Mutating a nanobody against a phenylalanine–tRNA ligase domain

The target was the FDX-ACB domain of the phenylalanine–tRNA ligase beta subunit from Chlamydia trachomatis serovar D.

Target sequence: PIYPASSRDITITIDRDLPADLVRRELLSFESKWLESVHIVSVYQGRDSASQSKNVSLRMVFRDHERTLSGQEIEEEYERLTALLDKKLANIGQGNS

Starting nanobody, numbered sequentially along the chain: EVQLVESGGGLVQPGGSLRLSCAASGFTFSTRFLSWVRQAPGKGLEWIGEIGWSGGTSYNPSLKSLVTISRDNSKNTLYLQMNSLRAEDTATYYCTAKEGITPGLEPAMVYWGQGTTVTVSS

Folding the sequences together gives this model.
């Protein structure tokens, strides 16, 4: 039987010149039993063209093939993956030289 | 706990230069957008400029020739260099940091320091 997926959204602020797809690819690159897919929901840059940042909103879809995941399990994996993303993006910033 | 602590303020003479620092802790400094904002006595907030995590800067056009923003990720410190100071530059100077990752679709939170006061007077 097919078990239900659950999604969690996340918004990340990145340099306006970095591709939004970078974030999606990095999330999918982490080892995860339950993260099935990541979709870009929106890319929003403020009305002030002087800003150096943009917001990328992503939808993370979680599923296990053998059972329904609990909300707690999803929140824990979500937090783990977002911490990994934060660390990975920090290393990209440090590579500026 | 996010903390931003400005320092380097004080009394300077007109025409002088001053470098302000903002020490940051409680978050991953290298992935945050950082800015400087000032507030002159009796006036509103004036945005000075912003620096992205890859080092790109953007400045208030009226201040662009007078200020330089930089960051040192190894020291978790943001800097504001100010030159050719005048009485109108008297203000409290704040650093800010924009949160890099926010649950859901909500806008990023902005954290503020307590400010450091610069007085330009002879």
């Amino acid at each position: 039987p097919i078990y239900p997926a659950s999604s969690r959204d996340i918004t990340i602020t990145i340099d306006r010149d970095l591709p939004a797809d970078l974030v999606r690819r990095e999330l999918l690159s982490f080892e995860s039993k339950w993260l099935e897919s990541v979709h870009i929901v929106s890319v929003y840059q403020g009305r002030d063209s002087a800003s150096q940042s943009k917001n990328v909103s992503l939808r993370m879809v979680f599923r296990d093939h053998e059972r329904t995941l609990s909300g707690q399990e999803i929140e824990e994996e979500y937090e783990r993956l977002t911490a990994l993303l934060d660390k990975k993006l920090a290393n990209i910033g440090q590579g500026n030289s | 706990e996010v903390q931003l602590v400005e320092s380097g303020g004080g009394l300077v003479q007109p025409g002088g230069s001053l470098r302000l620092s903002c020490a940051a802790s409680g978050f991953t400094f290298s992935t945050r957008f950082l800015s400087w904002v000032r507030q002159a006595p009796g006036k509103g907030l004036e945005w000075i400029g912003e620096i992205g995590w890859s080092g790109g800067t953007s400045y208030n056009p009226s201040l662009k020739s007078l200020v330089t923003i930089s960051r040192d990720n190894s020291k978790n410190t943001l800097y504001l260099q100010m030159n050719s100071l005048r009485a109108e530059d008297t203000a409290t100077y704040y650093c800010t940091a924009k949160e890099g990752i926010t649950p859901g679709l909500e806008p990023a939170m902005v954290y503020w320091g307590q400010g450091t006061t610069v007085t330009v007077s002879s």

All structures were predicted, and each binding outcome was computed from them rather than measured.

Trial 1 combined W53→L, G56→S and K98→P. In this variant, predicted recognition of the target was poorer. Binder W53 had rested against the hydrophobic target residues I14, L18 and L89, while binder K98 had hydrogen-bonded to target S53 and G56 had only grazed target Q52. The variant could not be placed reliably. Proline cannot supply lysine's hydrogen bond, but no single mutation could be blamed.

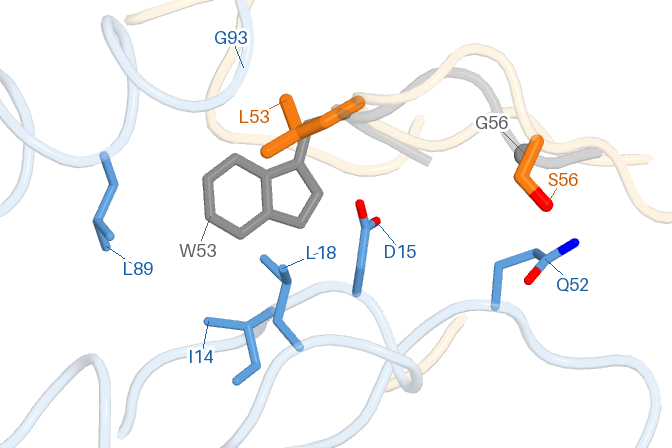
W53→L and G56→S laid onto the earlier pose, with old side chains gray, new ones orange, and target residues including I14, L18, Q52 and L89 blue. Only one of the repeated predictions is pictured each time, with dashes for its possible hydrogen bonds; the text counts only contacts that most of the models share.

Trial 2 made F33→W, G100→S and P103→L. What these produced was weaker predicted binding. Binder F33 had nestled among target T13, I14, D15, Q52 and S53, and binder G100 had paired backbone to backbone with target T13; P103 had made little contact. No dependable pose emerged, perhaps because larger residues crowded the target strand. The starting sequence remained the working design.

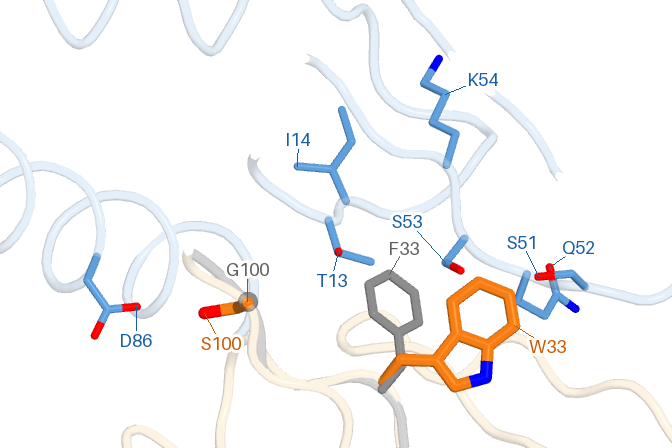
F33→W and G100→S overlaid on the earlier pose, near target T13, I14, Q52 and S53.

Trial 3 introduced T31→S, W53→L and N in place of L105 (L105→N). By the model's reckoning, this was a stronger binder, and it became the working design. In CDR1, S31 kept the hydrogen bond to target D86 and the contact with target A90. In CDR2, L53 gave up tryptophan's packing but bonded through its backbone to target D15. In CDR3, N105 exchanged leucine's contact with charged target D9 for a hydrogen bond to target S57, plausibly a better match for that polar surface, though its effect was not isolated. Elsewhere, binder I101 reached target L85, and binder S58 stopped packing against target Q52.

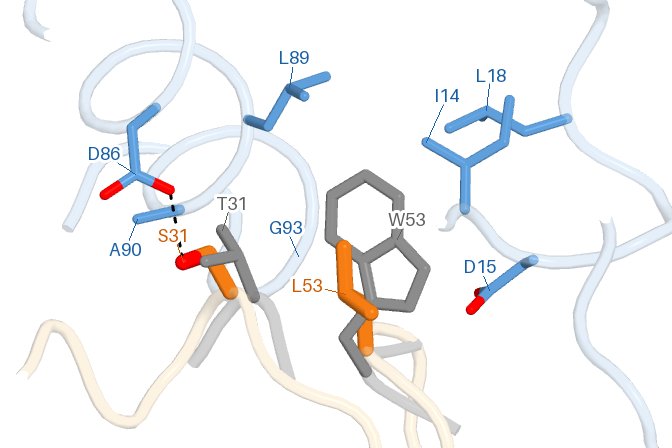
W53→L and T31→S with target I14, D15, L18, D86, L89 and A90.

Trial 4 tested S30→I, E50→Y and E106→H. On the prediction, the variant might well have bound far less tightly than the working design. Binder S30 and E106 had been peripheral, whereas E50 had hydrogen-bonded to target S51 and the backbone of target Q52. A bulky tyrosine may have disrupted that hold on the target loop, but there was no trustworthy pose to confirm it.

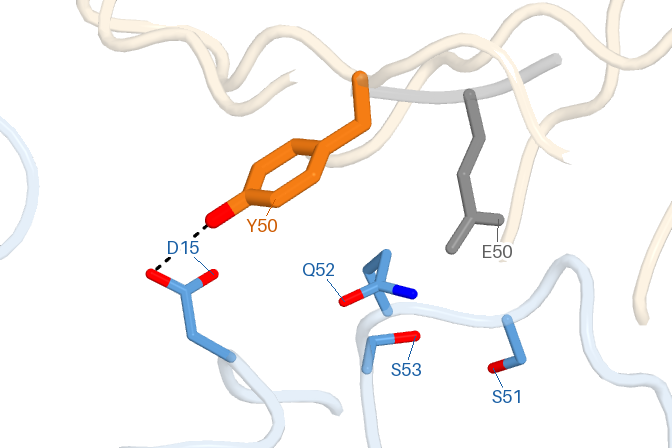
E50→Y beside target D15, S51, Q52 and S53.

Trial 5 brought together G52→Q, S58→M and I101→Q. Modelled recognition of the target was much poorer, with no settled pose. Binder I101 had sat between target strand residues I10 and I12 and helix residues T82, L85 and D86, a largely hydrophobic site likely to disfavor a polar amide. Methionine also removed the hydroxyl with which binder S58 had bonded to the backbone of target A50. Binder G52 had merely brushed target D15.

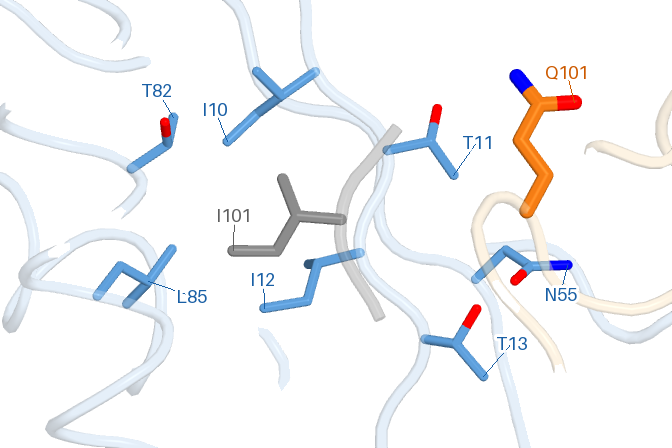
I101→Q laid onto the earlier pose, among target I10, I12, T82 and L85.

Trial 6 made E50→V, I101→L and G104→K. The result was far weaker computed binding and an uncertain placement. Valine could not reproduce binder E50's hydrogen bonds, and leucine changed the shape of the hydrophobic side chain at 101. Binder G104 had bonded to the backbones of target D9 and T11, an arrangement that glycine's flexibility may have helped. Any of the three could have contributed.

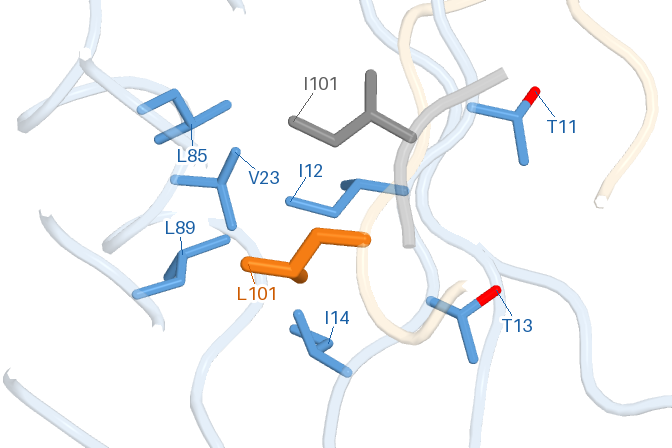
I101→L overlaid on the earlier pose, with target I12, I14, L85 and L89.

Trial 7 tested S54→V alone. The model rated it a far weaker binder than the working design. Binder S54 had held target D15 through both its backbone and its side chain. Valine gave no reliable pose, probably because it put a branched, nonpolar group beside the aspartate where a hydroxyl had donated a hydrogen bond.

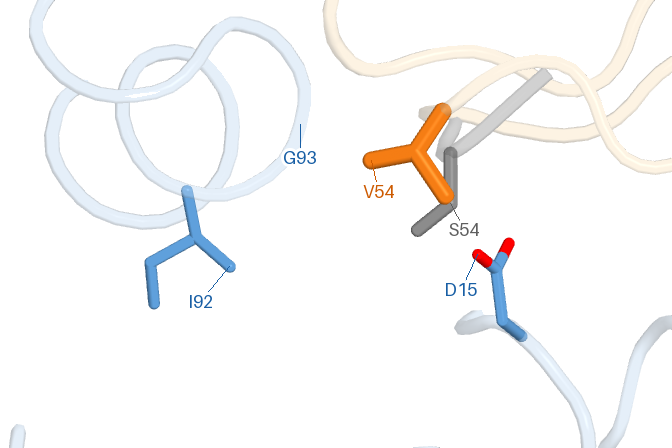
S54→V laid onto the earlier pose, near target D15, I92 and G93.

Trial 8 combined G100→N, I101→Y and G104→A. Taken together, they were expected to make the nanobody bind much less tightly. The two CDR3 glycines had paired with the target strand at D9, T11 and T13, while binder I101 had occupied the space between strand and helix. Enlarging all three may have prevented this close fit, although the new contacts could not be established.

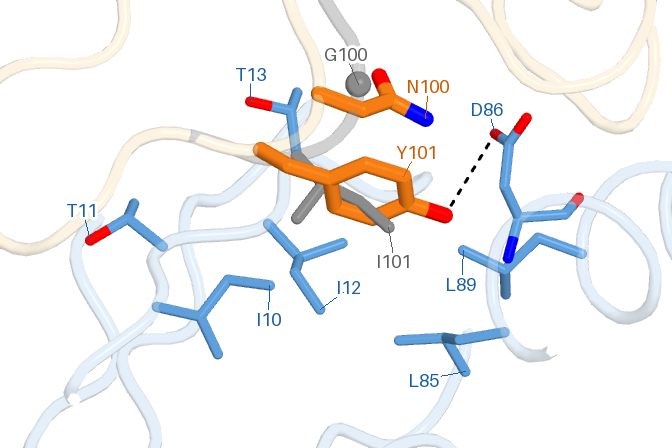
I101→Y and G100→N with target I10, I12, T13, L85 and D86.

Trial 9 introduced E50→L, S58→D and N105→S. In this variant, predicted recognition was far poorer. All three binder residues had made hydrogen bonds, E50 and S58 to the target's A50–Q52 loop and N105 to target S57. No convincing pose remained. Leucine lacks polar side-chain atoms and aspartate normally cannot donate to a backbone carbonyl, so a lost grip on the loop was one plausible cause.

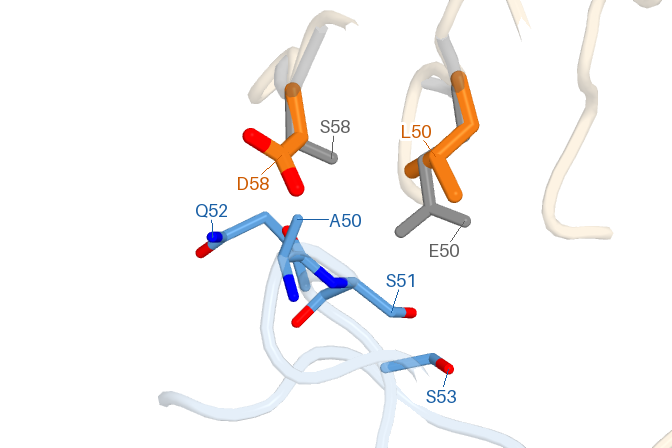
E50→L and S58→D overlaid on the earlier pose, beside target A50, S51, Q52 and S53.

Trial 10 made the single mutation L53→K. What it produced was essentially unaltered predicted binding, and L53 was kept. Lysine traded the backbone bond to target D15 for a bond to the backbone of target L89. The binder gained contacts with target S51 and Q52, but its T28 and S31 lost their bonds to target D86, and its S54 lost a backbone bond to target D15. These shifts apparently balanced out.

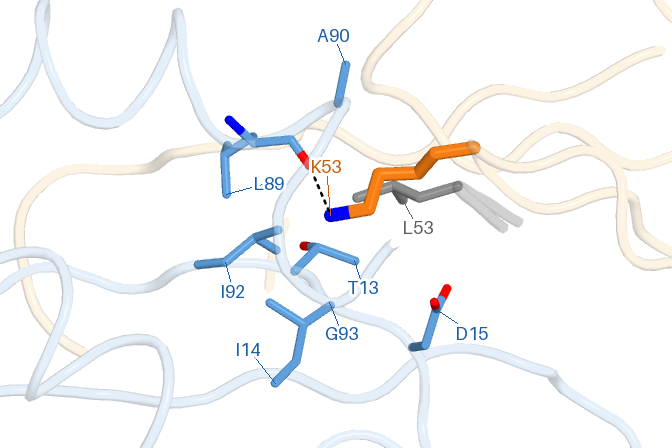
L53→K with target I14, D15, L89 and A90.

Trial 11 tested S31→T, F33→I and N105→G. By the model's reckoning, this was a much weaker binder than the working design. Glycine removed the side chain that had bonded to target S57, isoleucine replaced a ring spanning the target's strand and loop, and threonine restored the starting residue beside target D86. Without a credible pose, their effects could not be separated.

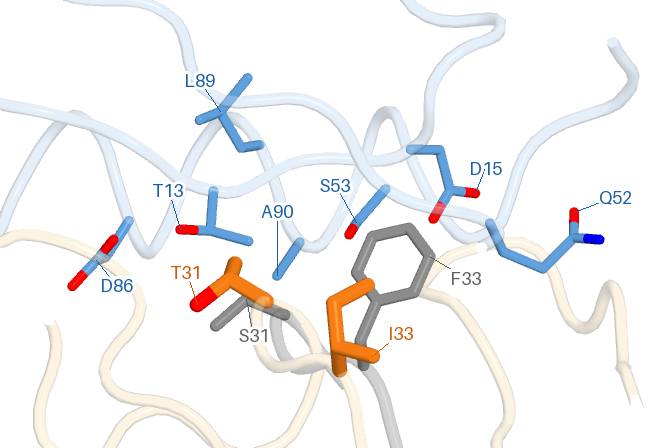
F33→I and S31→T near target T13, D15, Q52, S53, D86 and A90.

Trial 12 introduced G100→Y. Taken alone, it was predicted to make the nanobody bind far less tightly. Binder G100 had lain against the backbone of target T13, and the tyrosine variant found no well-defined position. The likeliest reading was that a large ring did not fit between that strand and the neighboring target helix.

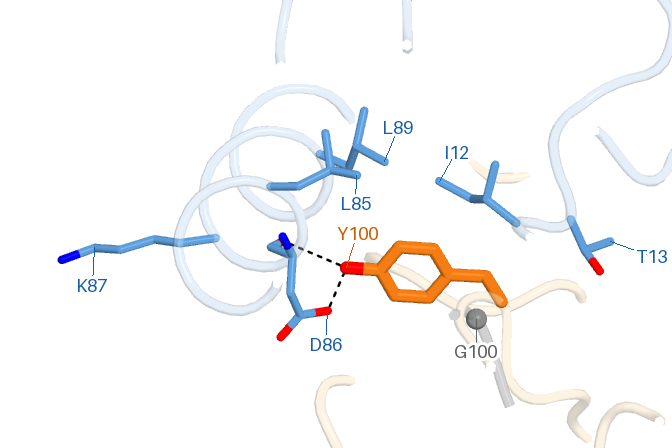
G100→Y among target I12, T13, L85, D86 and L89.

Trial 13 combined S31→A, L53→H and G104→L. Computed recognition of the target was poorer. Binder A31 still touched target A90 but could not hydrogen-bond to target D86. Binder H53 kept the backbone bond to target D15 and added packing against target I14 and D15. Binder L104 stayed paired with target D9 and leaned on it, but lost its bonds to target T11. The missing hydrogen bonds seemed to outweigh the added packing.

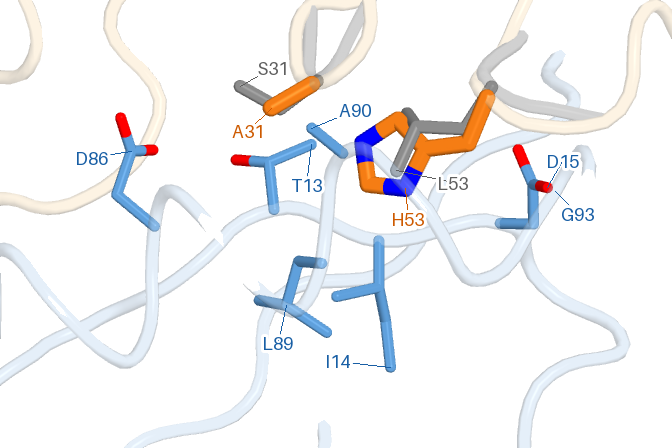
L53→H and S31→A with target I14, D15, D86 and A90.

Trial 14 made T102→D. It produced far weaker modelled binding, with no reliable pose. Binder T102 had paired with target T11 through the backbone, which aspartate could in principle also do, so the contacts did not explain the loss. Threonine's greater preference for an extended strand was a possible reason.

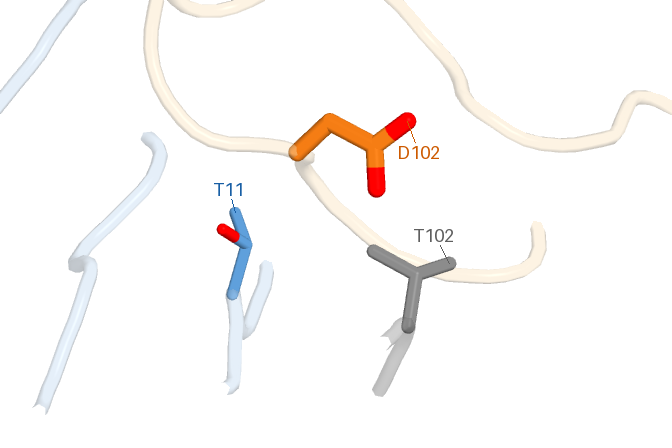
T102→D laid onto the earlier pose, beside target T11.

Trial 15 tested G100→A. The model judged it a stronger binder, and it became the working design. Binder A100 preserved the backbone pairing with target T13, while neighboring I101 gained contact with target L89 and lost it with target I12. A methyl group may have steadied the loop while remaining small enough for a site that had not accommodated tyrosine.

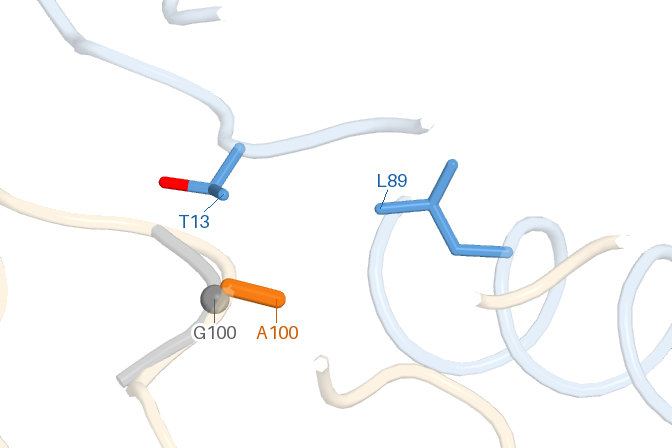
G100→A with target T13 and L89.

Trial 16 introduced S30→R, F33→K and E50→Q. On the prediction, this variant might well have bound far less tightly than the working design. Binder S30 had by then been touching target A90 and bonding to its backbone, while F33 and E50 still held the target's strand and loop. The mutations added positive charge and removed a negative one. Burying lysine in the ring's place may have been costly, but the pose was too uncertain to tell.

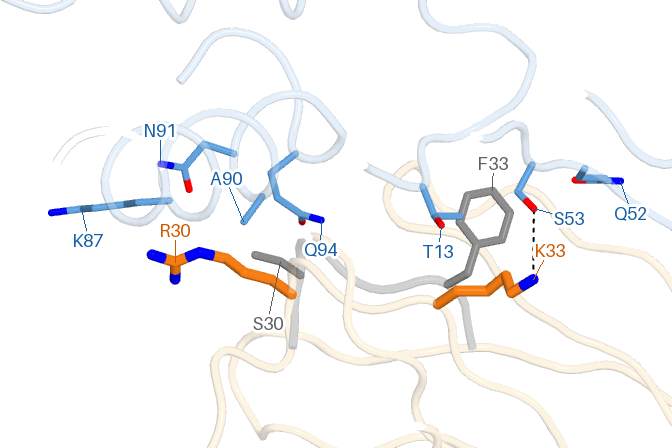
F33→K and S30→R near target T13, Q52, S53, K87 and A90.

Trial 17 combined F33→I, T57→A and E106→Y. In this variant, predicted recognition was better, and all three were carried forward. Binder I33 kept contact with target I14, D15 and S53 but no longer reached T13 or Q52, and binder A57 and Y106 only skimmed the target. Nearby, binder E50 packed against target Q52, K98 bonded to target S53, and the E99 backbone bonded to target T13, though I101 lost target L89. The gain may have come from this resettling. Evidently F33→I, also present in trial 11, could be accommodated in a different background.

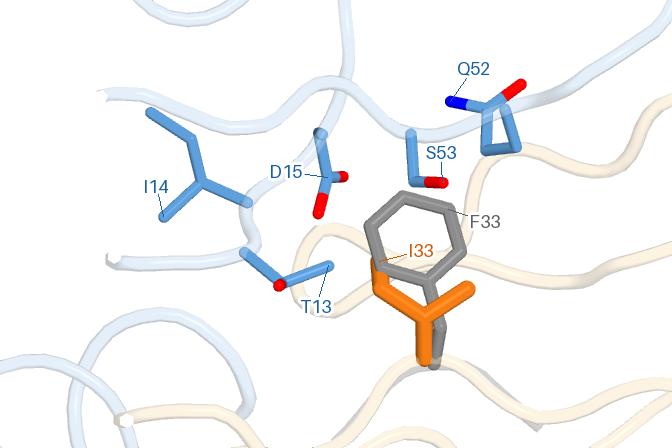
F33→I among target T13, I14, D15, Q52 and S53.

Trial 18 made T28→V, E50→D and L53→S. What these produced was much weaker predicted binding, without a dependable pose. Valine lacked the hydroxyl that binder T28 had offered target D86, and serine was unlikely to match binder L53's packing against target L89. Aspartate kept the charge of binder E50 but may have been too short to reach target S51 and Q52.

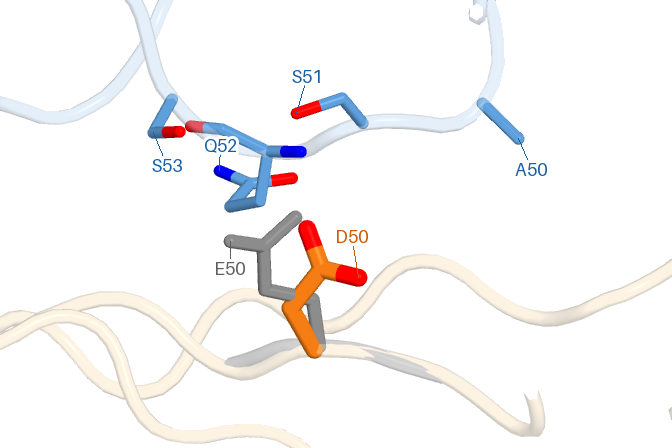
E50→D overlaid on the earlier pose, beside target A50, S51, Q52 and S53.

The best design overall came from trial 17 and carried T31→S, F33→I, W53→L, T57→A, G100→A, L105→N and E106→Y. It was predicted to bind far better than the start, with a confidently modelled interface.

Final sequence: EVQLVESGGGLVQPGGSLRLSCAASGFTFSSRILSWVRQAPGKGLEWIGEIGLSGGASYNPSLKSLVTISRDNSKNTLYLQMNSLRAEDTATYYCTAKEAITPGNYPAMVYWGQGTTVTVSS

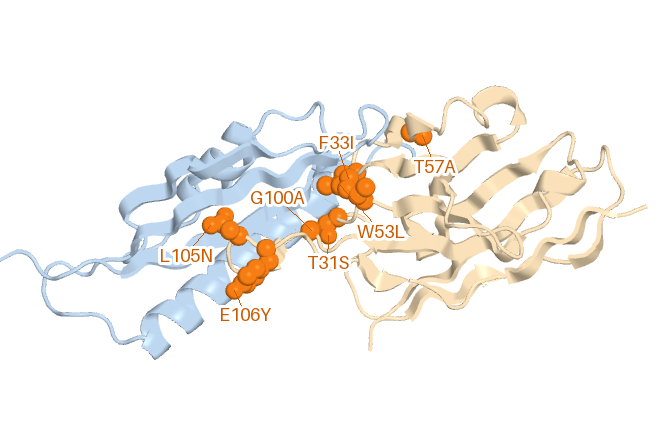
The final complex, with the target pale blue, the binder pale orange, and side chains that differ from the start as orange spheres.

The predictions favored a CDR3 that paired backbone to backbone with the target strand from D9 to T13. On the binder, that meant a small alanine at 100, isoleucine at 101 between strand and helix, threonine at 102 and glycine at 104, with asparagine at 105 reaching target S57. On either side, they favored polar anchors: binder T28, S31 and the salt-bridging R32 at target D86, binder S54 at target D15, and binder E50, S58 and K98 along target A50–S53. Hydrophobic side chains suited binder positions 33 and 53, although 53 also accepted lysine.

The clearest things to avoid, each tested alone, were a bulky ring at binder position 100, aspartate at 102 and valine in place of serine at 54. Every replacement of binder E50, I101 or G104 also came with weaker predicted binding, but always alongside other mutations, so the case for keeping them was consistent but indirect.